# Varying a nanobody against an acylphosphatase-like domain

The target is an acylphosphatase-like domain-containing protein from Hyphomicrobiales.

Target sequence: MHNHYSTDVEGGAPVRRRYAISGRLEVASYLEFVAERARWLDIRGWVSADGSAVTLVAAGPEALVGALEMACTLGPLEALVETIEAVDEAGPVGNGFEVRGGVSR

Starting nanobody, numbered sequentially along the chain: ELQLVESGGGLVQAGGSLTVSCAASGRTSNIHYMGWSRQAPGKERELVAGISDSGMTLYADSVKGRFTISRDNAKNTLYLQMNSLKPEDTAMYYCAAARYDYRSPSSYKATLYWGQGTQVTVSG

Here is the predicted structure of the unmutated complex.
């Protein structure tokens, strides 16, 4: 139940959004940050990286997806996001939220 | 182009209070998110607080209950009220803004802009 920010999360219409995130990112920690926030918000989808390029798919009520977007944009602890490109997508997503292909040791 | 200028930093005693401000000028349309990040000597920059144009906020755990973020959308000005300051709050505080450019009804690009920073030093 507890999170580190206060927000009014009444929701809005469901959305599914795909993000391409660029910047000076410590990729493993960035993916972990995104996944933690998505799970706390009960957002479905996934996040992955190919080199330094991060892709995020997030599905849920628009206000909750917006909260995740704000966190991912303004800054995880050790990342410098430069740009995010976003597009709404149609179609279902599975349950839960997963990190794809980006396991760090 | 969008420019951000912070002000209000200074030296305060531990337990004290300080307000920092950030004025946005230039291309100020579609500033959807604004926030404060800080960088202490030898550390990476970290997000302190964020706020959307509709007033949704988030805070780092280390500052929750002590710091309050607010924005005046009409004046394009961002504020951070800092109370119960501790020496570990000593850092350069940077204003950030995410400006949205819509390419179609269903797609957009967010570009991040940063200010030059204002120094906050907490002694004691």
């Amino acid at each position: 139940m507890h999170n580190h920010y206060s927000t009014d999360v009444e929701g809005g219409a469901p959305v599914r959004r795909r993000y391409a995130i660029s910047g000076r990112l410590e990729v493993a920690s960035y993916l972990e940050f995104v996944a933690e926030r998505a799970r706390w918000l009960d957002i479905r989808g996934w996040v992955s990286a190919d080199g330094s390029a991060v892709t995020l798919v997030a599905a849920g009520p628009e206000a909750l997806v917006g909260a995740l977007e704000m966190a991912c944009t303004l800054g995880p602890l050790e990342a410098l996001v430069e740009t995010i490109e976003a597009v709404d997508e149609a179609g279902p997503v599975g349950n839960g939220f997963e990190v794809r292909g980006g396991v760090s040791r | 182009e969008l420019q951000l200028v912070e002000s209000g930093g200074g030296l305060v005693q531990a337990g004290g209070s300080l307000t920092v401000s950030c004025a946005a000028s230039g291309r100020t349309s579609n500033i959807h998110y604004m926030g404060w990040s800080r960088q202490a000597p030898g550390k990476e920059r970290e997000l302190v607080a964020g706020i959307s144009d509709s007033g949704m906020t988030l805070y780092a755990d280390s500052v929750k209950g002590r710091f309050t973020i607010s924005r005046d959308n009409a004046k394009n000005t961002l504020y951070l009220q800092m109370n119960s300051l501790k020496p570990e709050d000593t850092a350069m505080y940077y204003c950030a803004a995410a400006r949205y450019d819509y390419r179609s009804p269903s797609s957009y690009k967010a570009t991040l802009y940063w200010g030059q920073g204002t120094q906050v030093t907490v002694s004691g």

All structures and outcomes here are computed predictions, untested by experiment.

## 1. T111Y

Binder Thr111, in CDR3, only grazes target Glu82 and Thr83. What does T111Y do?

Predicted binding is essentially unchanged. The ring rests on Thr83, and contacts appear elsewhere, including a salt bridge from binder Lys109 to target Glu85, without evident benefit. The starting nanobody remains the working design.

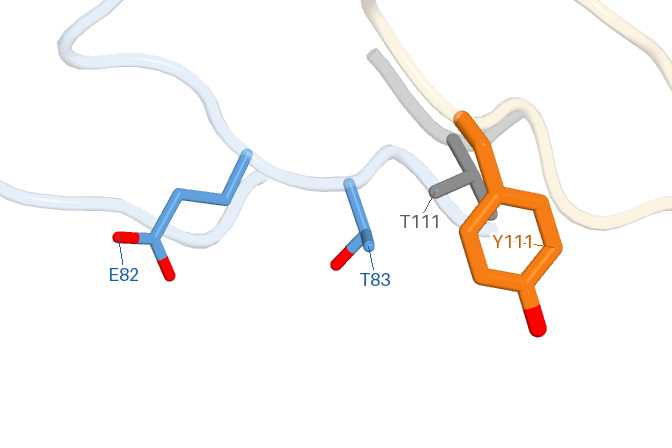
T111Y beside target Glu82 and Thr83, with the old side chain gray, the new one orange and target residues blue. Here and below, any dashes link polar atoms that lie close in one sampled model; only those that persist from model to model count as bonds in the text.

## 2. S107F

Binder Ser107, in CDR3, lies against target Val87. How does S107F fare?

It leaves predicted binding about the same. Phenylalanine reaches target Ala86 as well, but covering more of this strand seems to add little.

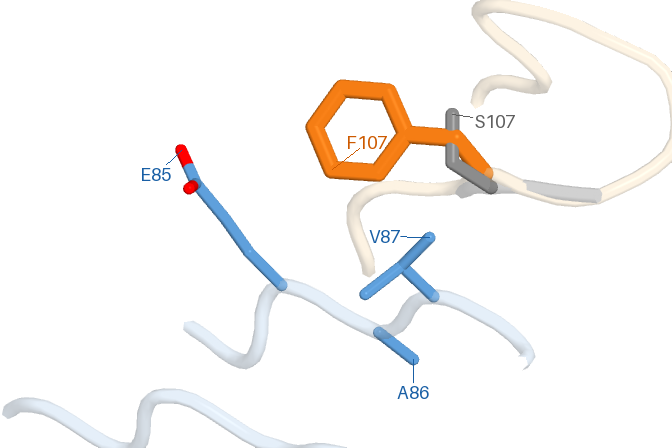
S107F beside target Glu85, Ala86 and Val87.

## 3. G35E, S107N and K109G

Binder Gly35, in CDR1, brushes target Leu74. In CDR3, Ser107 meets target Val87, and Lys109 meets target Thr83 and Glu85. What follows from G35E, S107N and K109G together?

Predicted binding is greatly reduced. The complex cannot be modelled reliably, so contacts cannot explain the loss or assign it to one mutation.

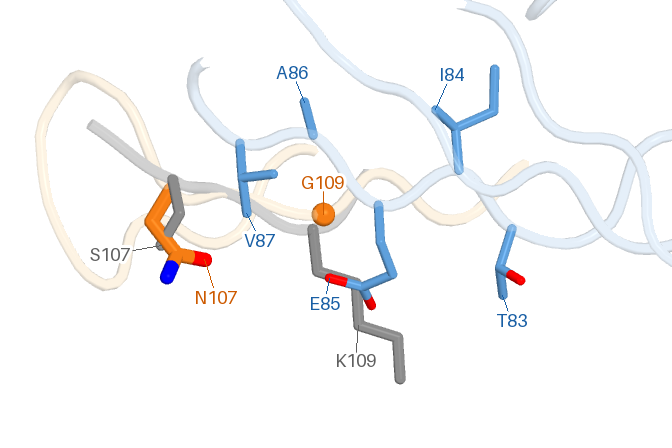
K109G and S107N with target Thr83 through Val87.

## 4. Y33N and M56F

Binder Tyr33, in CDR1, hydrogen-bonds to the target's Gly66 backbone and touches its Glu69, Met70 and Leu74. Met56, in CDR2, covers target Gly66, Ala67 and Met70. What do Y33N and M56F do?

Predicted binding holds steady. Asn33 keeps only Met70, while Phe56 meets target Ala63 and Ala67. Tyrosine's contacts may be worth little overall, or the mutations may offset each other.

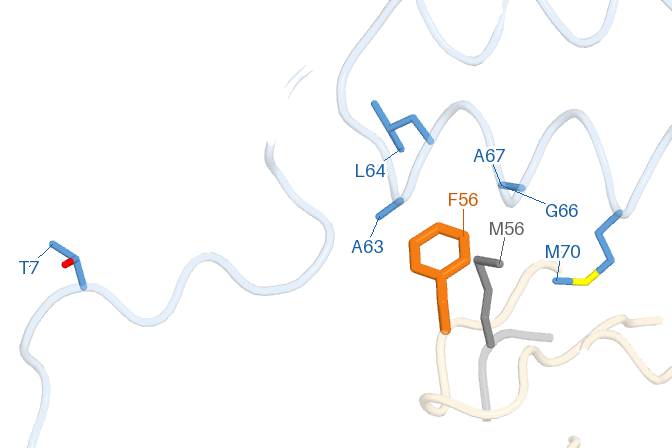
M56F near target Ala63, Gly66, Ala67 and Met70.

## 5. L112Y

Binder Leu112, in CDR3, touches target Thr73 and shares a backbone hydrogen bond with target Glu82. What is the effect of L112Y?

There is no appreciable change in predicted binding. Tyrosine keeps Thr73, reaches target Ile84 and hydrogen-bonds to target Glu69, perhaps compensating for the backbone bond it loses.

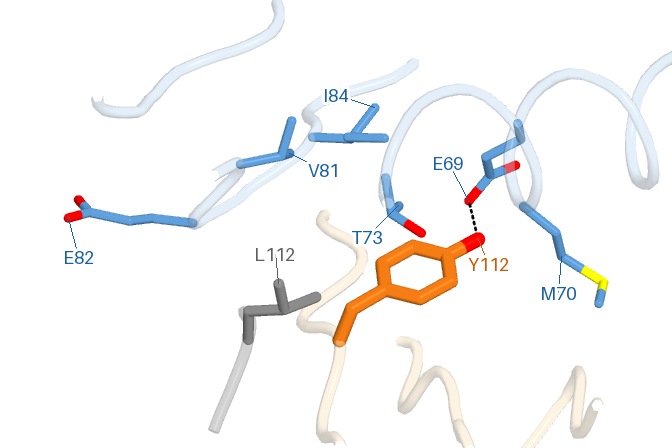
L112Y among target Glu69, Thr73, Glu82 and Ile84.

## 6. Y33I

Binder Tyr33 faces the target helix at Gly66, Glu69, Met70 and Leu74. What happens with Y33I?

Predicted binding is greatly improved, and Y33I enters the working design. Isoleucine gives up the hydrogen bond but keeps Met70 and Leu74, while binder Arg45 gains contact with target Leu80. A compact, branched hydrocarbon probably fits this nonpolar patch better than a bulky ring.

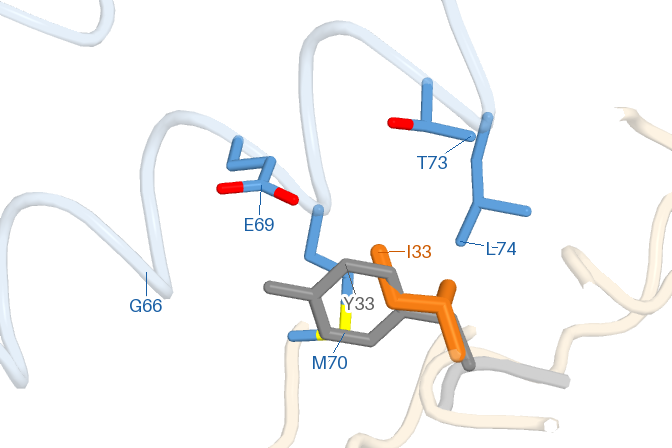
Y33I facing target Gly66, Glu69, Met70, Thr73 and Leu74.

## 7. L112I

Binder Leu112 now touches target Thr73 and Val81 and bonds to the target's Glu82 backbone. How does L112I compare?

Predicted binding is effectively unchanged, so leucine stays. Isoleucine preserves these interactions and adds packing against target Glu82 and Thr83. The position appears to accept several sizeable, largely nonpolar side chains.

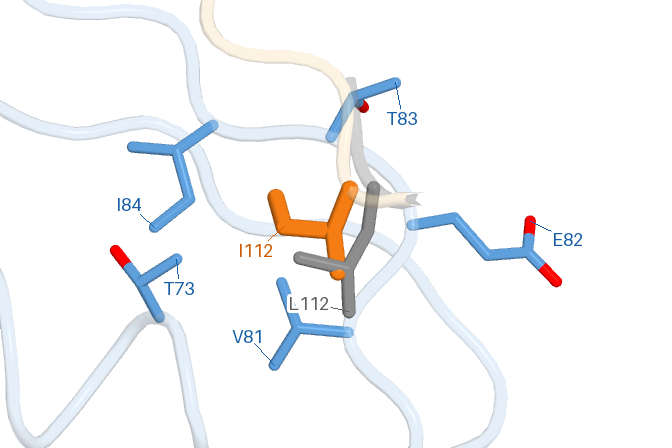
L112I beside target Thr73 and Val81 through Ile84.

## 8. I33N

Binder Ile33 sits on target Met70 and Leu74. What does I33N do?

The mutation sharply reduces predicted binding. Asparagine retains only Met70, and binder Arg45 and Met56 lose target Leu80 and Ala67, respectively. A polar amide is probably a poor partner for this greasy patch.

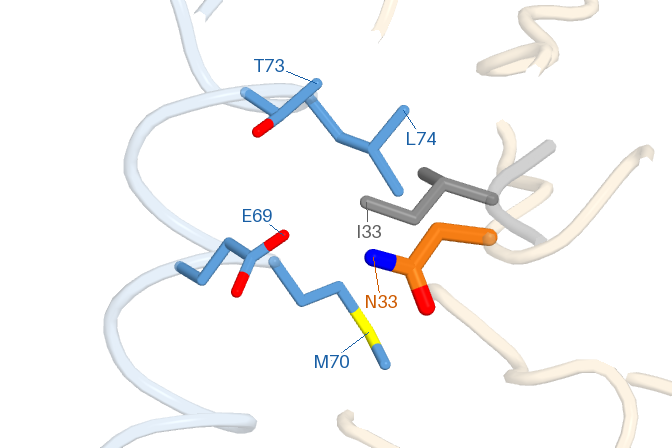
I33N facing target Glu69, Met70, Thr73 and Leu74.

## 9. I33L, M56F and K109R

Binder Ile33 contacts target Met70 and Leu74, binder Met56 contacts target Gly66, Ala67 and Met70, and binder Lys109 contacts target Thr83 and Glu85. How do I33L, M56F and K109R fare?

Together they reduce predicted binding. Leu33 trades Leu74 for target Thr73, Phe56 keeps only Ala67, and Arg109 leaves Thr83 while forming a salt bridge with Glu85. Lost helix packing may outweigh the charge pair, though no mutation is isolated.

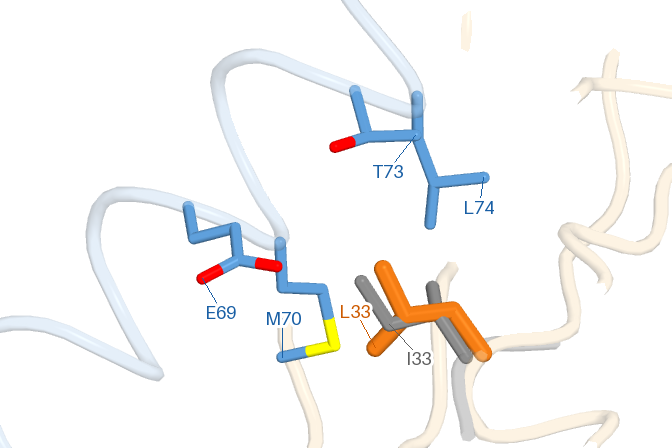
I33L facing target Glu69, Met70, Thr73 and Leu74.

## 10. I33V and I51F

Binder Ile33 rests on target Met70 and Leu74, while Ile51, in CDR2, skims that methionine. What comes of I33V with I51F?

Predicted binding is reduced. Both positions keep their contacts, although binder Arg45 loses target Leu80. The cause is unclear: valine may fill the space less well, or phenylalanine may disturb CDR2.

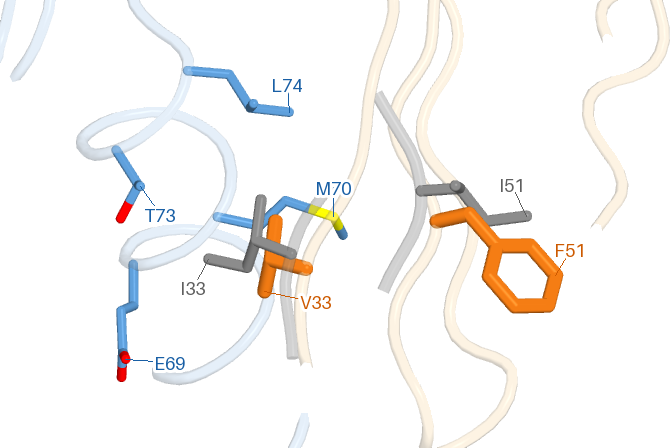
I33V and I51F with target Glu69, Met70, Thr73 and Leu74.

## 11. G50A

Binder Gly50, in CDR2, makes marginal contact with target Met70 and Leu74. What does the added methyl of G50A do?

It reduces predicted binding. Alanine's contacts are just as marginal and offer no explanation. Glycine's small size or backbone freedom may matter here.

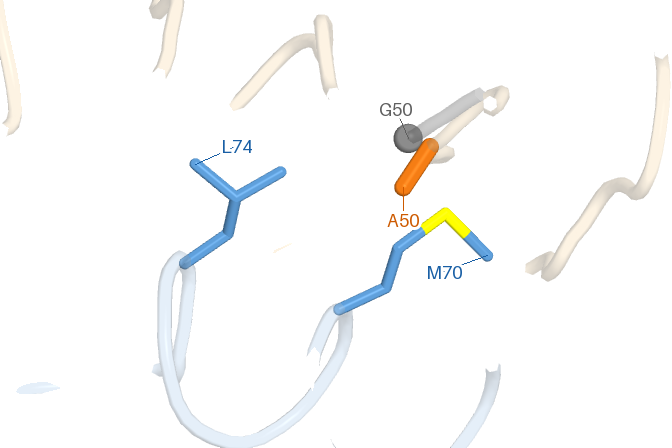
G50A near target Met70 and Leu74.

## 12. I33S and K109I

Binder Ile33 meets target Met70 and Leu74, and binder Lys109 meets target Thr83 and Glu85. What results from I33S with K109I?

A large reduction in predicted binding follows. Ser33 loses Leu74, and Ile109 loses Thr83. The polar residue at 33 recalls round 8, but either mutation could contribute.

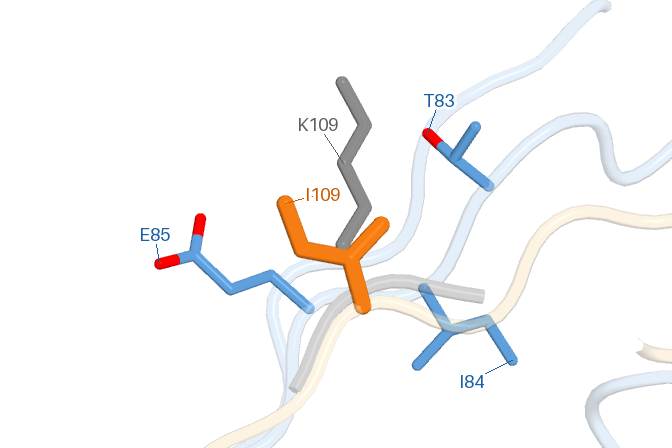
K109I beside target Thr83, Ile84 and Glu85.

## 13. A96I and Y100R

In the binder's CDR3, Ala96 scarcely reaches target Leu74, and Tyr100 hydrogen-bonds to target Glu69. What do A96I and Y100R do?

Predicted binding is improved, and both join the working design. Ile96 presses against Leu74, while Arg100 forms a salt bridge with Glu69 despite the nearby positive charge of target Arg17. Nonpolar packing, charge pairing or both could account for the gain.

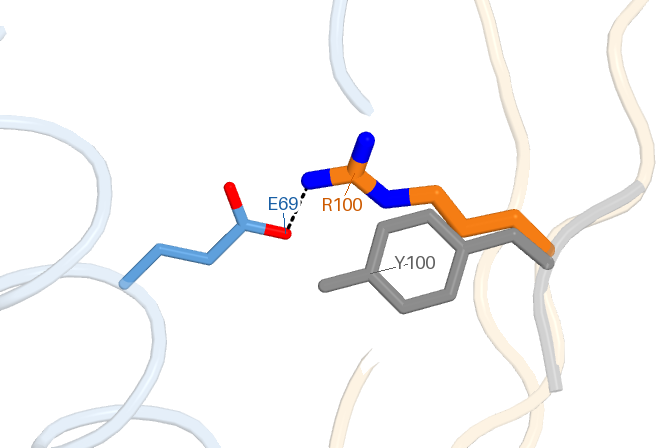
Y100R beside target Glu69.

## 14. S107T and Y108M

Binder Ser107 touches target Val87. Its CDR3 neighbor Tyr108 lies against target Glu69 and Ala86, hydrogen-bonding to the former and pairing backbones with the latter. How do S107T and Y108M fare?

They strongly reduce predicted binding. Met108 keeps Ala86 but loses Glu69, and Thr107 only grazes the strand. Losing tyrosine's link to the helix is plausibly responsible, though threonine may contribute.

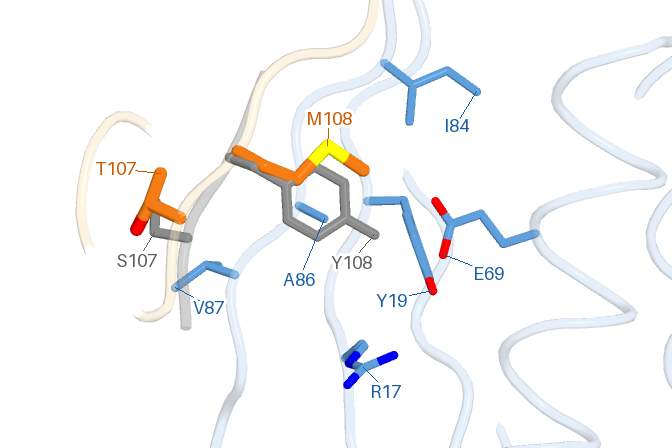
Y108M and S107T near target Glu69, Ala86 and Val87.

## 15. I33Y and G50L

Binder Ile33 now contacts target Met70, Thr73 and Leu74, while binder Gly50 brushes Met70 and Leu74. What follows from I33Y with G50L?

Predicted binding is greatly reduced. The nanobody shifts, putting Tyr33 on target Gly66 and Met70, and Leu50 on target Ala67 and Met70. Added bulk probably hinders seating on the helix, consistent with rounds 6 and 11.

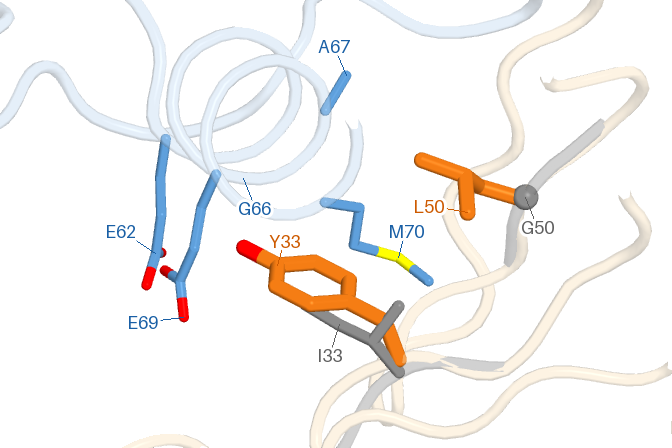
I33Y and G50L near target Gly66, Ala67 and Met70, with the old binder overlaid on the new pose.

## 16. G50Q, S107F and K109Y

Binder Gly50 skims target Met70 and Leu74, binder Ser107 meets target Val87, and binder Lys109 meets target Thr83 and Glu85. What do G50Q, S107F and K109Y do?

The combination sharply reduces predicted binding. The nanobody docks differently, with Gln50 on target Ala67 and Met70 and both new rings on Glu85. Since S107F was tolerated earlier, the other two mutations are likelier causes.

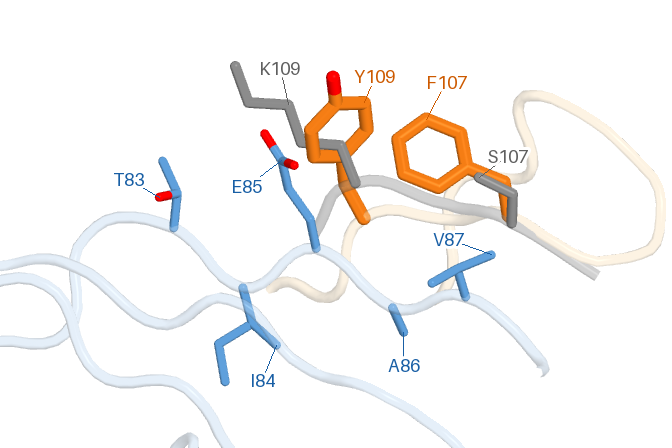
K109Y and S107F with target Thr83 through Val87.

## 17. Y108D

Binder Tyr108 spans target Glu69 and Ala86. What is the effect of Y108D?

Predicted binding is severely reduced. Aspartate hardly reaches the strand, both hydrogen bonds vanish, and binder Arg103 loses its salt bridge to target Glu85. A short, negative side chain seems ill suited to these acidic surroundings.

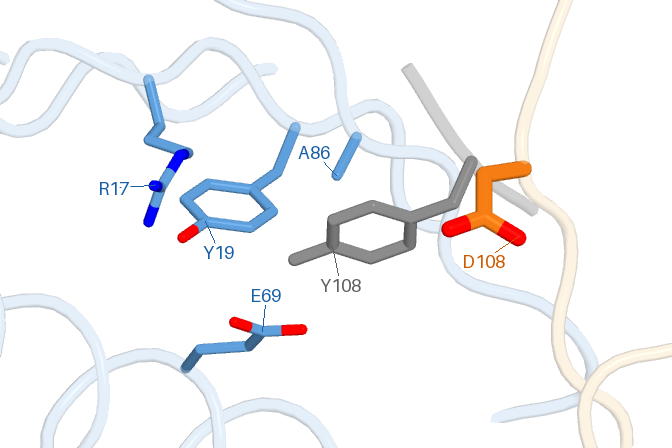
Y108D among target Arg17, Tyr19, Glu69 and Ala86.

## 18. Y108I

With binder Tyr108 still touching target Glu69 and Ala86, how does Y108I fare?

Again, predicted binding is greatly reduced. Isoleucine keeps the backbone bond to Ala86 but loses the ring's packing and the Glu69 hydrogen bond. Hydrophobicity alone appears insufficient: methionine, aspartate and isoleucine all lack tyrosine's ring and hydroxyl.

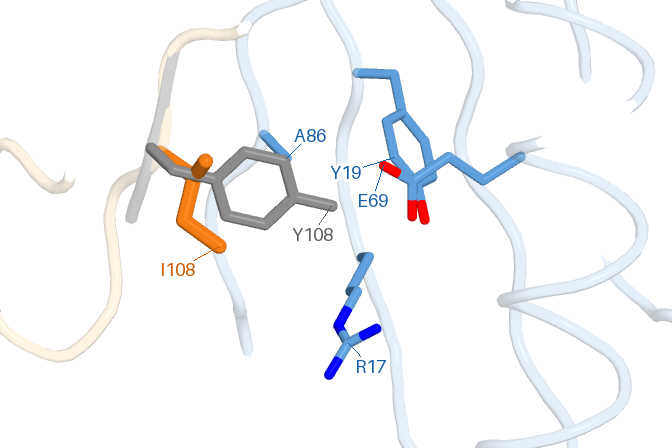
Y108I among target Arg17, Tyr19, Glu69 and Ala86.

## 19. H32N, S52N and M56S

Binder His32, in CDR1, grazes target Glu69. In CDR2, Ser52 brushes target Met70, and Met56 covers target Gly66, Ala67 and Met70. What comes of H32N, S52N and M56S?

Predicted binding is improved, and all three are kept. Asn52 settles against Met70, Asn32 and Ser56 make only faint contact, and binder Ile33 now reaches Glu69. The loops may fit the helix more closely, but no single mutation can be credited.

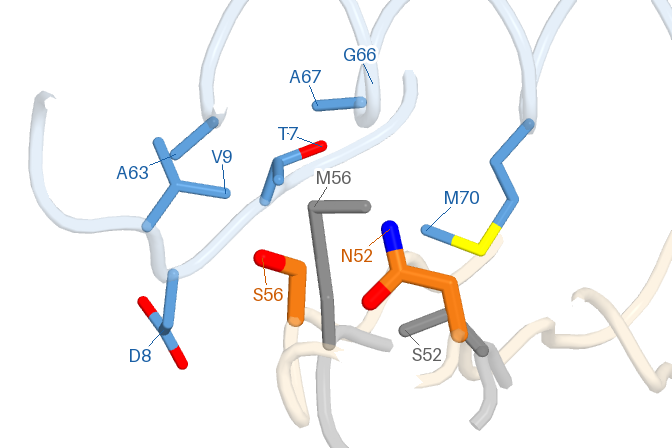
M56S and S52N near target Gly66, Ala67 and Met70.

## What the predictions favor

The best design carries H32N, Y33I, S52N, M56S, A96I and Y100R. Its predicted binding is greatly improved over the start, and its interface is modelled with confidence.

Final sequence: ELQLVESGGGLVQAGGSLTVSCAASGRTSNINIMGWSRQAPGKERELVAGINDSGSTLYADSVKGRFTISRDNAKNTLYLQMNSLKPEDTAMYYCIAARRDYRSPSSYKATLYWGQGTQVTVSG

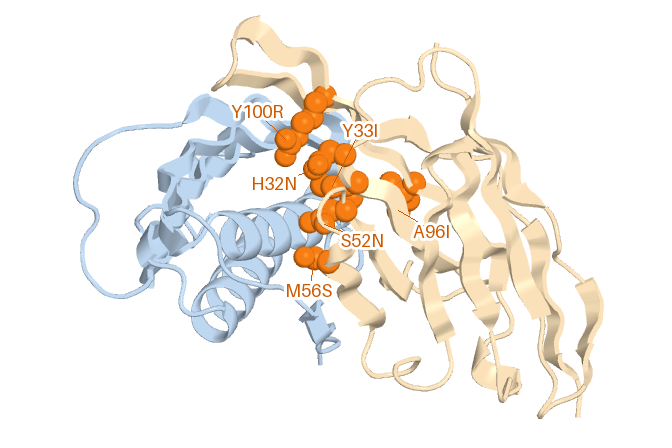
The final complex, with the target pale blue, the binder pale orange and side chains that differ from the start as orange spheres.

The predictions favor compact nonpolar packing on the target helix around Met70 and Leu74. Isoleucine at binder position 33 has the clearest support, with binder Leu47, Leu58 and Ile96 sharing the patch. Target Glu69 is best served by binder Tyr108, joined by Arg100. Ile96 and Arg100 are supported only as a pair, and Asn32, Asn52 and Ser56 only as a trio.

CDR3 also runs along a target strand, with backbone hydrogen bonds from binder positions 106, 108, 110 and 112 to target Asp88, Ala86, Ile84 and Glu82. Larger side chains at binder 107, 111 or 112 bring no predicted gain.

The predictions argue against polar or aromatic residues at binder 33, any tested side chain in place of Gly50, and replacing Tyr108. Keeping Lys109 also looks prudent, although it was never changed alone.